# Reading an antibody interface on a DNA repair methyltransferase

The surface this antibody covers has two neighbouring parts: a helix bearing charged and hydrophobic side chains, and a proline-rich loop with an arginine and a valine. The target is methylated-DNA--[protein]-cysteine S-methyltransferase from Methanomicrobia, and the binder is an antibody Fv with a heavy chain (HC) and a light chain (LC). All structures and binding effects here come from computation, and none from experiment.

Target sequence: MDESETFQEAVLKLVMRIPKGRVTTYGSIATEIKGSVHAARAVGQALARNPRPGVIPCHRVVRSDGDVGGYSRGIAKKIELLRAEGIEIEGRRVKNINEVLFQFSSFSSVETG

Starting antibody: VH: QVQLVQSGAEVKKPGSSVKVSCKASGGSISKSQVSWVRQAPGQGLEWMGWILSNYDQDNYAQKFQGRVIITADESSNTAYMELNSLKSEDTAVYYCAKGPEDSRKISLLELFSGFQIWGQGTMVTVSS VL: DIVLTQTPLSLPVSLGDQASISCRSSQSLVHSNGYTDLHWYLQKPGQSPKLLIYKASNRASGVPDRFSGSGSGTDFTLKISRVEAEDLGVYFCSQSYSGEKITFGAGTKLELK

Here is the predicted structure of the unmutated complex.
Amino acid sequence: MDESETFQEAVLKLVMRIPKGRVTTYGSIATEIKGSVHAARAVGQALARNPRPGVIPCHRVVRSDGDVGGYSRGIAKKIELLRAEGIEIEGRRVKNINEVLFQFSSFSSVETG
Amino acid sequence: QVQLVQSGAEVKKPGSSVKVSCKASGGSISKSQVSWVRQAPGQGLEWMGWILSNYDQDNYAQKFQGRVIITADESSNTAYMELNSLKSEDTAVYYCAKGPEDSRKISLLELFSGFQIWGQGTMVTVSS
Amino acid sequence: DIVLTQTPLSLPVSLGDQASISCRSSQSLVHSNGYTDLHWYLQKPGQSPKLLIYKASNRASGVPDRFSGSGSGTDFTLKISRVEAEDLGVYFCSQSYSGEKITFGAGTKLELK
């Protein structure tokens, strides 16, 4: 994380990298920025203050148990957006979340040579 | 200094498609919000959509959803707009327009702080 | 969609006059962090639009100080303190508030009496 960025800007820049048709979790973002899932509540607060929810795809951030969680434009809209991207949802839960989970980390840097 | 140079004028028949190019020099297509805006003769400006290719994100005006495809090719530093199923009311000048370049020091809000550079426009005429 | 209403649609002037153009938004364009996503463009005859004012009140590079923008919330004004011949053309306001859907006002034609 760039030292000149606020926590919210760091959260939003990570969210910008989530592709259509994939999701991540509040805990995954928290871990990526702070090294700990304990910042997941702060991630949720940062996403609630997202100034551009139609551009910065905070609807692609869900709970680790598959529950879609909150959305600044309402839960019904969040589900609509996720379904439009091909994500299956039953009730309020992402079906087969592991099939659509996006991981931020992991550029493998090393050719072992 | 950043410049956007668009492909030349086109005459098309109804039902066909057009693909307009927008090549940047002195700046980066992939690091900016790039929009397409059209202007029918004697009319105002109508936003069609944008791409943020570095983030693999795009958005389209509802009117054009399903008919317009905006893409970018980083290697040639060129953005494209393809408009399908052309109708006579699609006759217009089509502009590409570019926002500020993304950087570590620019917030995500700054990417949408106006269109700083515009292409020269491409006249597309749709007639039978 | 956010609707921008410009008034007047035609503004006849004499050179040296002060001119004032209004843009009204159907909803507030001010983010909680103070950003105001209202911009002004001038399109001279036969030319592409050119950015004059961004974020309500900031002059773009090379724009003379006789141009000023003001306003907040839903009501915005572009003023020209002394109209010169090079200022003639059509002025458009534009909003990028959500970033999701960008819209333009209908334009105001600044023309000689």

Numbering runs sequentially along each chain rather than following an antibody scheme. Each round is compared with the reference, the best design so far, which is initially the starting antibody.

## CDR-H3 and CDR-L1

Round 1. What does HC S107R do in CDR-H3?

Prediction: The replacement is expected to strengthen binding and enters the reference. Serine only grazes target E9, whereas arginine packs against target M1 and E9 and forms a salt bridge with E5. A long, positive side chain plausibly suits this acidic patch. HC D102 also gains a salt bridge with target K13.

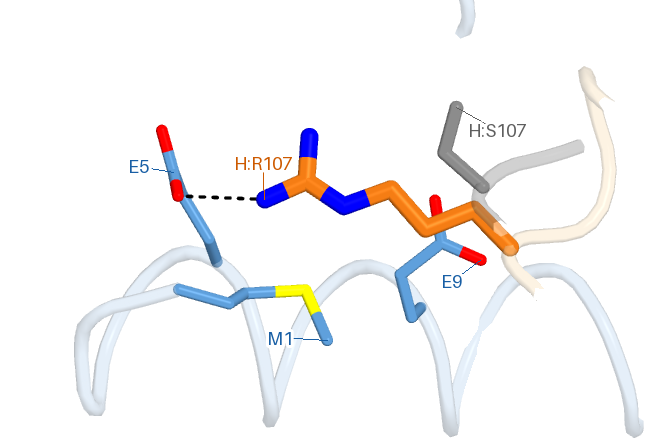
HC S107R beside target M1, E5 and E9, with the old side chain gray, the new one orange and target residues blue. Here and below, any dashes link polar atoms that lie close in one sampled model; the discussion ignores those that don't recur across predictions.

Round 2. How does LC D37Y fare in CDR-L1?

Prediction: By the model, this variant is less likely to bind, so the reference stands. Tyrosine rests against target R52 but cannot keep the aspartate's salt bridge. Backbone hydrogen bonds from HC S103 and I106 to target K13 also disappear. The lost charge pair, the added bulk or both may be responsible.

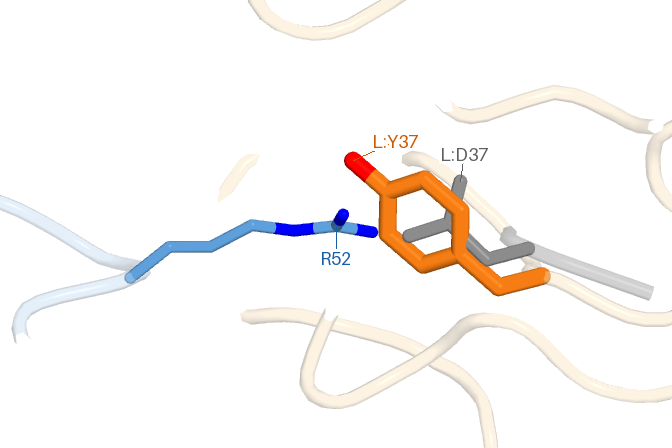
LC D37Y beside target R52.

Round 3. What follows from HC S103P in CDR-H3?

Prediction: Binding is predicted to weaken, and the replacement is dropped. The backbone of HC S103 hydrogen-bonds to target K13, while proline makes no lasting contact. The antibody shifts, and the salt bridge from HC D102 to target K13 breaks. Proline restricts the backbone and lacks an amide hydrogen, so it probably disturbs the loop's fit.

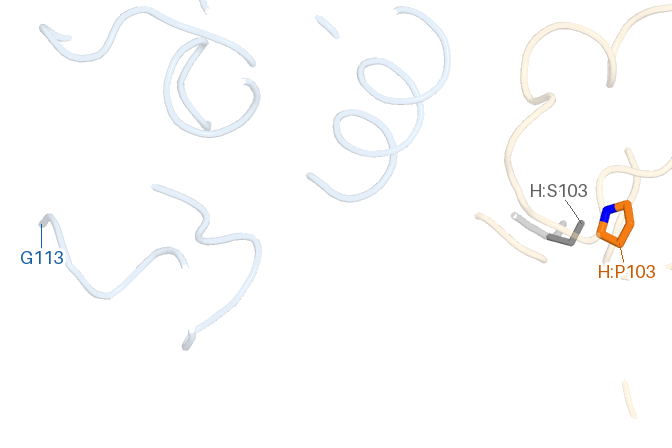
HC S103P, shown with target G113.

## The light chain at the target loop

Round 4. What happens with LC S98R/G99K in CDR-L3?

Prediction: The pair is less likely to bind, by the model, and is set aside. Both original residues have only slight contact with target R52 and V55. The new lysine packs on V55, but the new arginine puts positive charge next to R52, which loses its salt bridge with LC D37 and its packing with HC L109. Repulsion is a reasonable explanation, though neither replacement is tested alone.

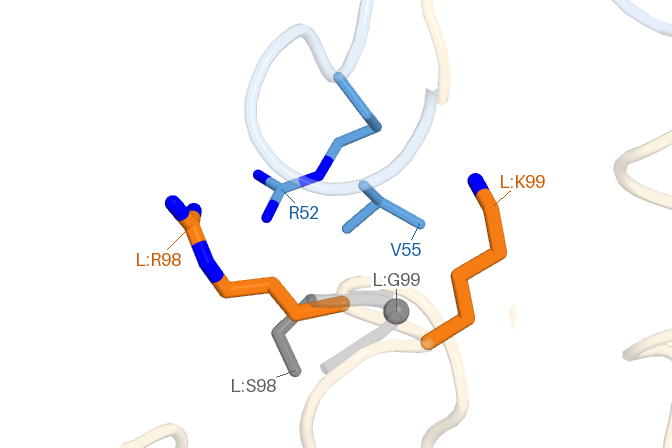
LC S98R/G99K near target R52 and V55, with the old binder laid onto the new pose.

Round 5. And LC H31D/G99W, spanning CDR-L1 and CDR-L3?

Prediction: Together they are predicted to strengthen binding, giving a new reference. Histidine hydrogen-bonds and packs with target R52, which the aspartate hardly reaches. Tryptophan, however, covers target V55 and I56 where glycine offered almost nothing. That hydrophobic packing may outweigh the losses, which include the salt bridge from LC E100 to target R73, but the credit belongs to the pair.

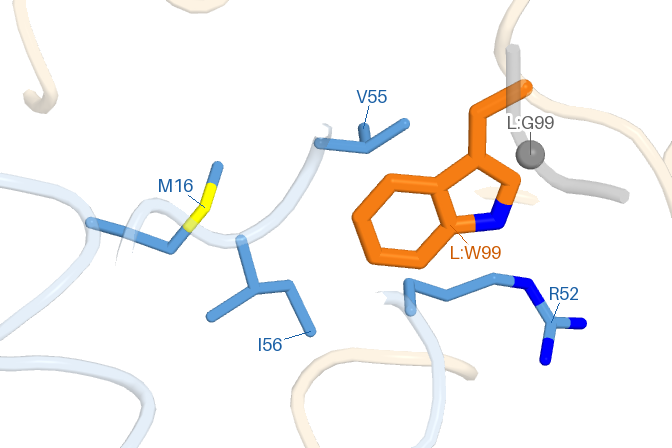
LC G99W among target M16, R52, V55 and I56.

## CDR-H2 and the light-chain loops

Round 6. What is the effect of HC Y55D in CDR-H2?

Prediction: The model makes this variant far less likely to bind, and it is discarded. Tyrosine lies across target K13, M16 and R17; with aspartate, the complex has no reliable placement. An acid might seem a natural partner for lysine and arginine, but their long hydrocarbon stems and the methionine seem to favor a broad ring.

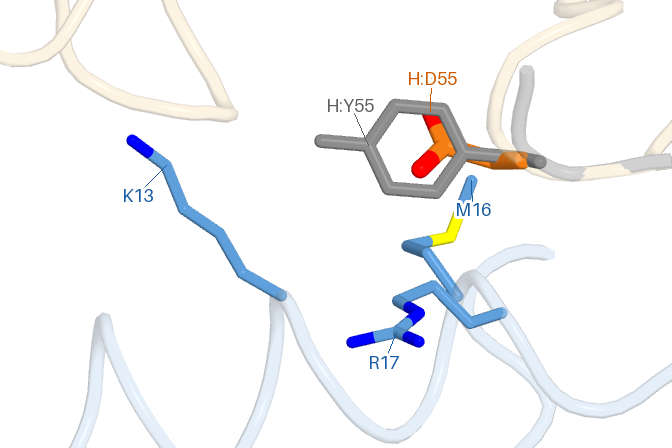
HC Y55D, shown with target K13, M16 and R17.

Round 7. Does LC W at position 97, the replacement Y97W in CDR-L3, make a difference?

Prediction: Modelled binding is about the same, so tyrosine stays. Both residues hydrogen-bond to target R52 through their backbone, which probably explains why exchanging the rings matters little.

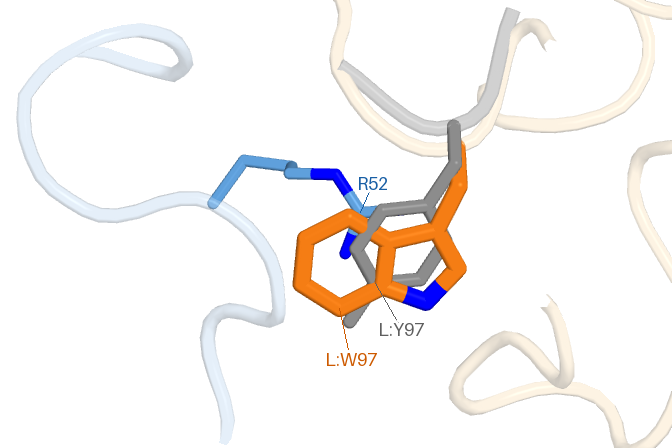
LC Y97W beside target R52.

Round 8. What about LC D37V in CDR-L1?

Prediction: Binding is expected to be essentially unchanged, and the reference keeps aspartate. In this reference LC D37 only brushes target R52, and valine makes no persistent contact. Unlike in round 2, there is no salt bridge to lose, and the incoming side chain is small.

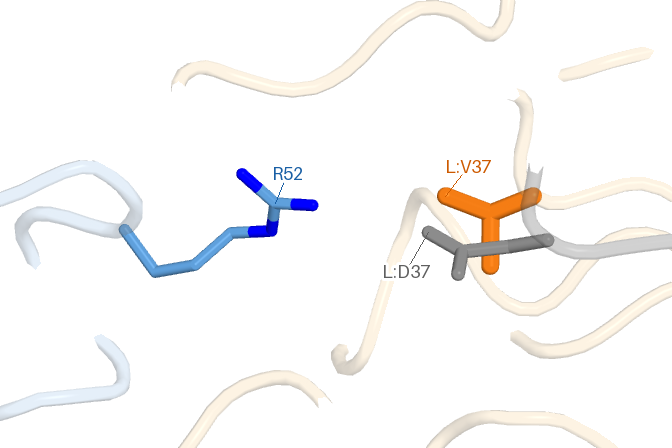
LC D37V near target R52.

Round 9. What comes of HC D56G in CDR-H2?

Prediction: This design is more likely to bind, by the model, and becomes the reference. Aspartate grazes target P19 and glycine has no stable contact, so the contacts do not explain the gain. Glycine might let the loop turn more comfortably.

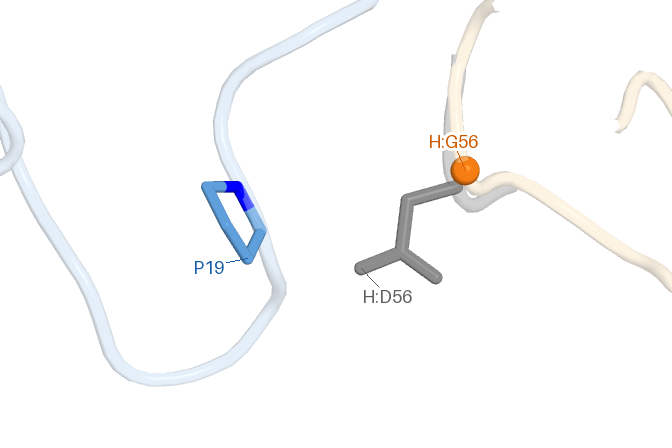
HC D56G near target P19.

## Heavy-chain loops and CDR-L3

Round 10. How does HC L52V/Y55L fare in CDR-H2?

Prediction: The pair is predicted to weaken binding and is not kept. Valine gives up a marginal contact with target M16, while the leucine at HC 55 still packs on target K13, M16 and R17. Elsewhere, HC Q57 loses its hydrogen bond to the backbone of target I18, and HC L109 leaves target P51 and R52. The smaller side chains may seat the antibody differently despite that preserved packing.

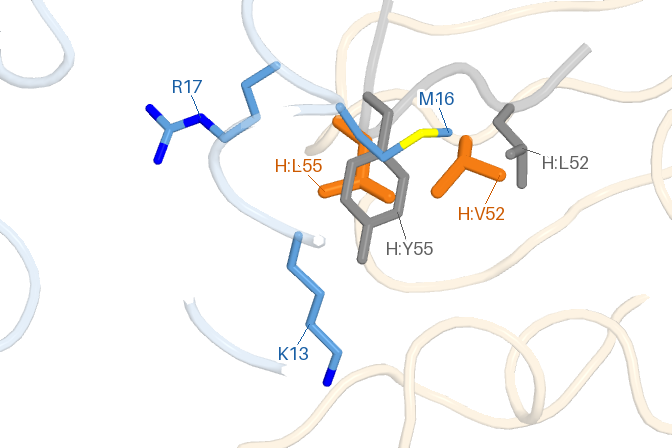
HC L52V/Y55L near target K13, M16 and R17.

Round 11. What does HC L52N/L109I do across CDR-H2 and CDR-H3?

Prediction: Binding is predicted to weaken sharply, leaving the reference in place. There HC L52 lightly touches target M16 and HC L109 packs on target P51 and R52, but the variant yields no dependable pose. Either the polar asparagine or isoleucine's branch near the backbone could be at fault.

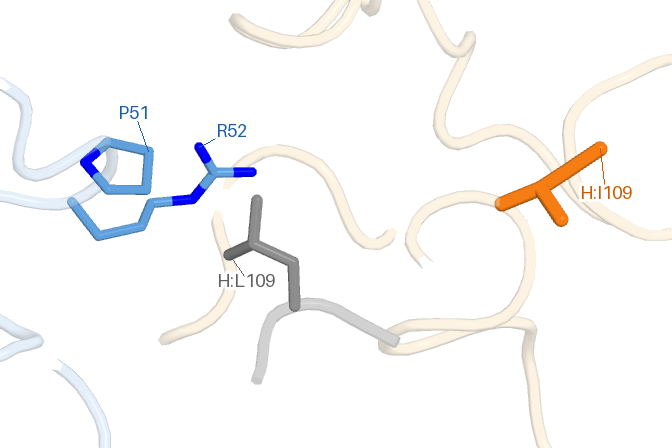
HC L109I near target P51 and R52, with the variant laid onto the earlier design's pose.

Round 12. What if HC Y55F is combined with LC E100W?

Prediction: The combination is much less likely to bind, by the model, and is rejected. Phenylalanine keeps target K13 and M16 but loses R17, hinting that tyrosine's hydroxyl is useful. At LC 100, tryptophan packs on target V55 as glutamate does. These modest contact changes do not fully explain so large a drop.

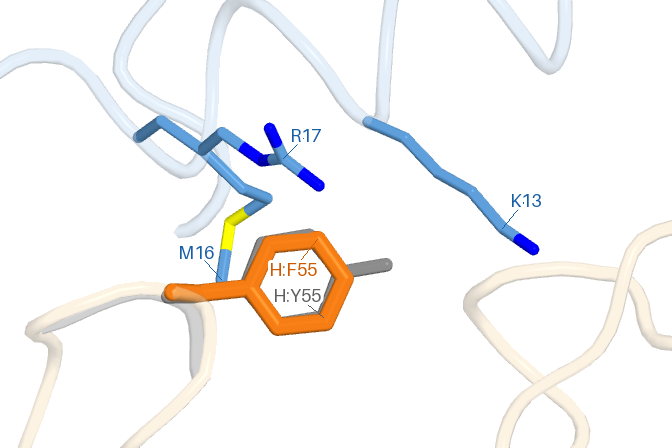
HC Y55F beside target K13, M16 and R17.

Round 13. How does LC E100W fare alongside HC I29L, in CDR-H1?

Prediction: Weaker binding is expected, so neither is carried forward. Neither residue at HC 29 holds a contact with the target, and LC 100 packs on target V55 before and after. The contacts leave the cause open.

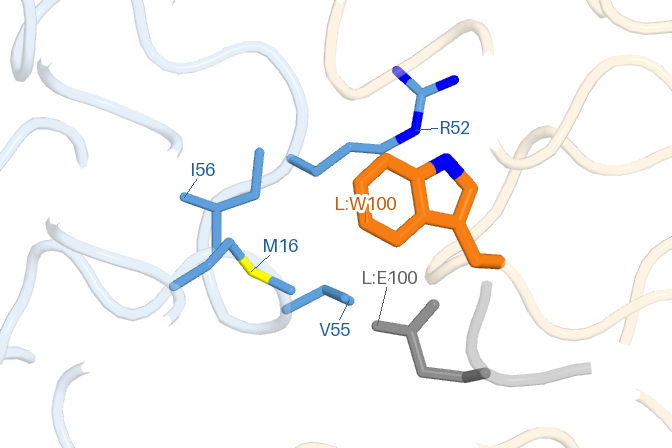
LC E100W near target M16, R52, V55 and I56, with the old binder laid onto the new pose.

Round 14. What follows from HC Y55E/I106D, in CDR-H2 and CDR-H3?

Prediction: The model expects a large loss of binding, and the reference holds. Glutamate forms a salt bridge with target K13 but gives up tyrosine's broad packing. HC 106 loses its backbone hydrogen bond to K13, and its new aspartate sits against target E9, another acid. The antibody shifts, and one new charge pair apparently cannot compensate.

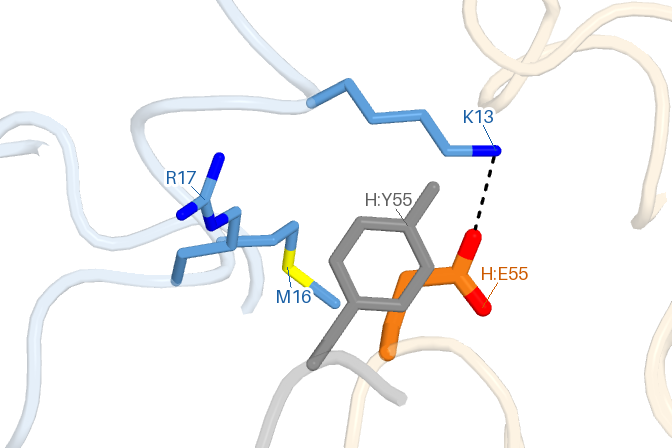
HC Y55E beside target K13, M16 and R17.

Round 15. What happens with HC D102R/L109F in CDR-H3?

Prediction: This variant is far less likely to bind, by the model, and is left behind. Phenylalanine keeps leucine's contacts with target P51 and R52. Arginine touches target E111 but turns the salt bridge with target K13 into a meeting of like charges. HC S103 also loses its bond to K13, and HC R107 its hold on target E5 and E9. Charge reversal is the more visible suspect, although the bulkier ring may contribute.

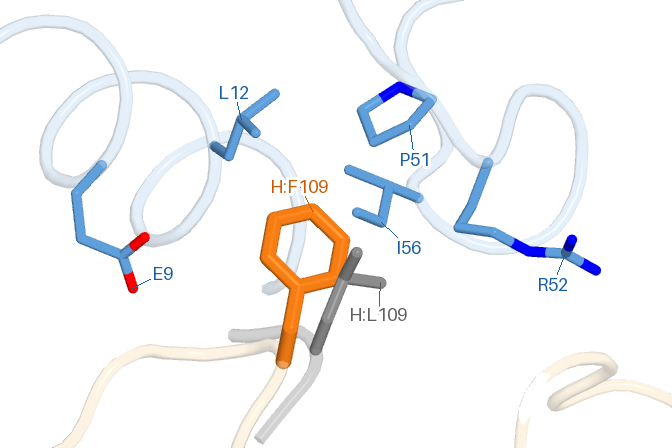
HC L109F among target E9, L12, P51, R52 and I56.

Round 16. What does LC W99I/E100W do in CDR-L3?

Prediction: The pair is predicted to strengthen binding and joins the reference. LC 99 trades packing on target V55 and I56 for M16 and V55. At LC 100, tryptophan keeps V55, reaches M16 and hydrogen-bonds to the backbone of V55. HC W50 also gains contact with target M16. In rounds 12 and 13, LC W100 had a tryptophan neighbour, so the smaller isoleucine may give it room, though the HC replacements in those rounds cloud the comparison.

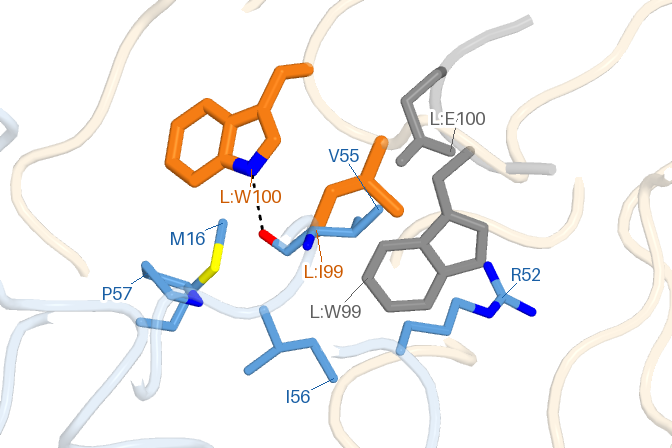
LC W99I/E100W among target M16, R52, V55, I56 and P57.

## What this surface wants

The best design overall comes from round 16, carrying HC D56G/S107R and LC H31D/G99I/E100W relative to the start. By the model, it is far more likely to bind than the starting antibody, and its interface is predicted with confidence.

Final antibody: VH: QVQLVQSGAEVKKPGSSVKVSCKASGGSISKSQVSWVRQAPGQGLEWMGWILSNYGQDNYAQKFQGRVIITADESSNTAYMELNSLKSEDTAVYYCAKGPEDSRKIRLLELFSGFQIWGQGTMVTVSS VL: DIVLTQTPLSLPVSLGDQASISCRSSQSLVDSNGYTDLHWYLQKPGQSPKLLIYKASNRASGVPDRFSGSGSGTDFTLKISRVEAEDLGVYFCSQSYSIWKITFGAGTKLELK

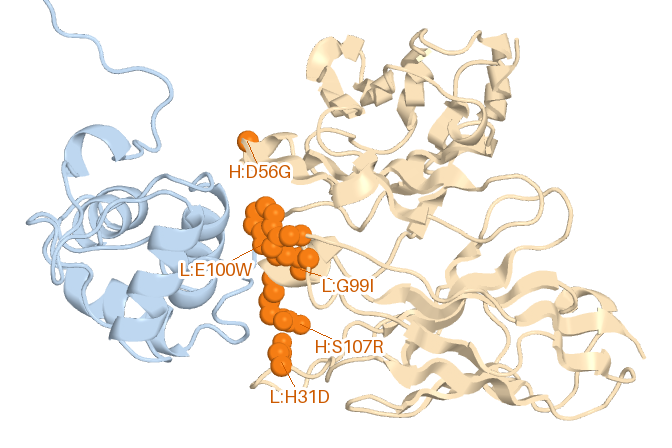
The whole final complex, with the target pale blue, the binder pale orange and side chains that differ from the start as orange spheres.

On the helix, the predictions favor tyrosine at HC 55 across target K13, M16 and R17, and a long, positive side chain at HC 107 near target E9. They also favor keeping the grip on target K13, made of the acidic HC D102 and the backbones of HC S103 and I106. HC L108, never varied, packs on target L12, K13, M16 and I56, while glycine is preferred to aspartate at HC 56.

Between helix and loop, they favor hydrophobic cover for target M16 and V55, supplied by LC I99 and W100 as a pair, with HC W50 also on M16. Target R52 ends up with salt bridges to LC D31 and D37, a backbone hydrogen bond from LC Y97 and packing from HC L109, although valine at LC 37 and tryptophan at LC 97 are each tolerated when tried.

The predictions argue against an acid at HC 55, proline at HC 103 and tyrosine at LC 37. With less certainty, since the evidence comes from paired replacements, they discourage positive charge facing target K13 or R52 and changes to the leucines at HC 52 and 109.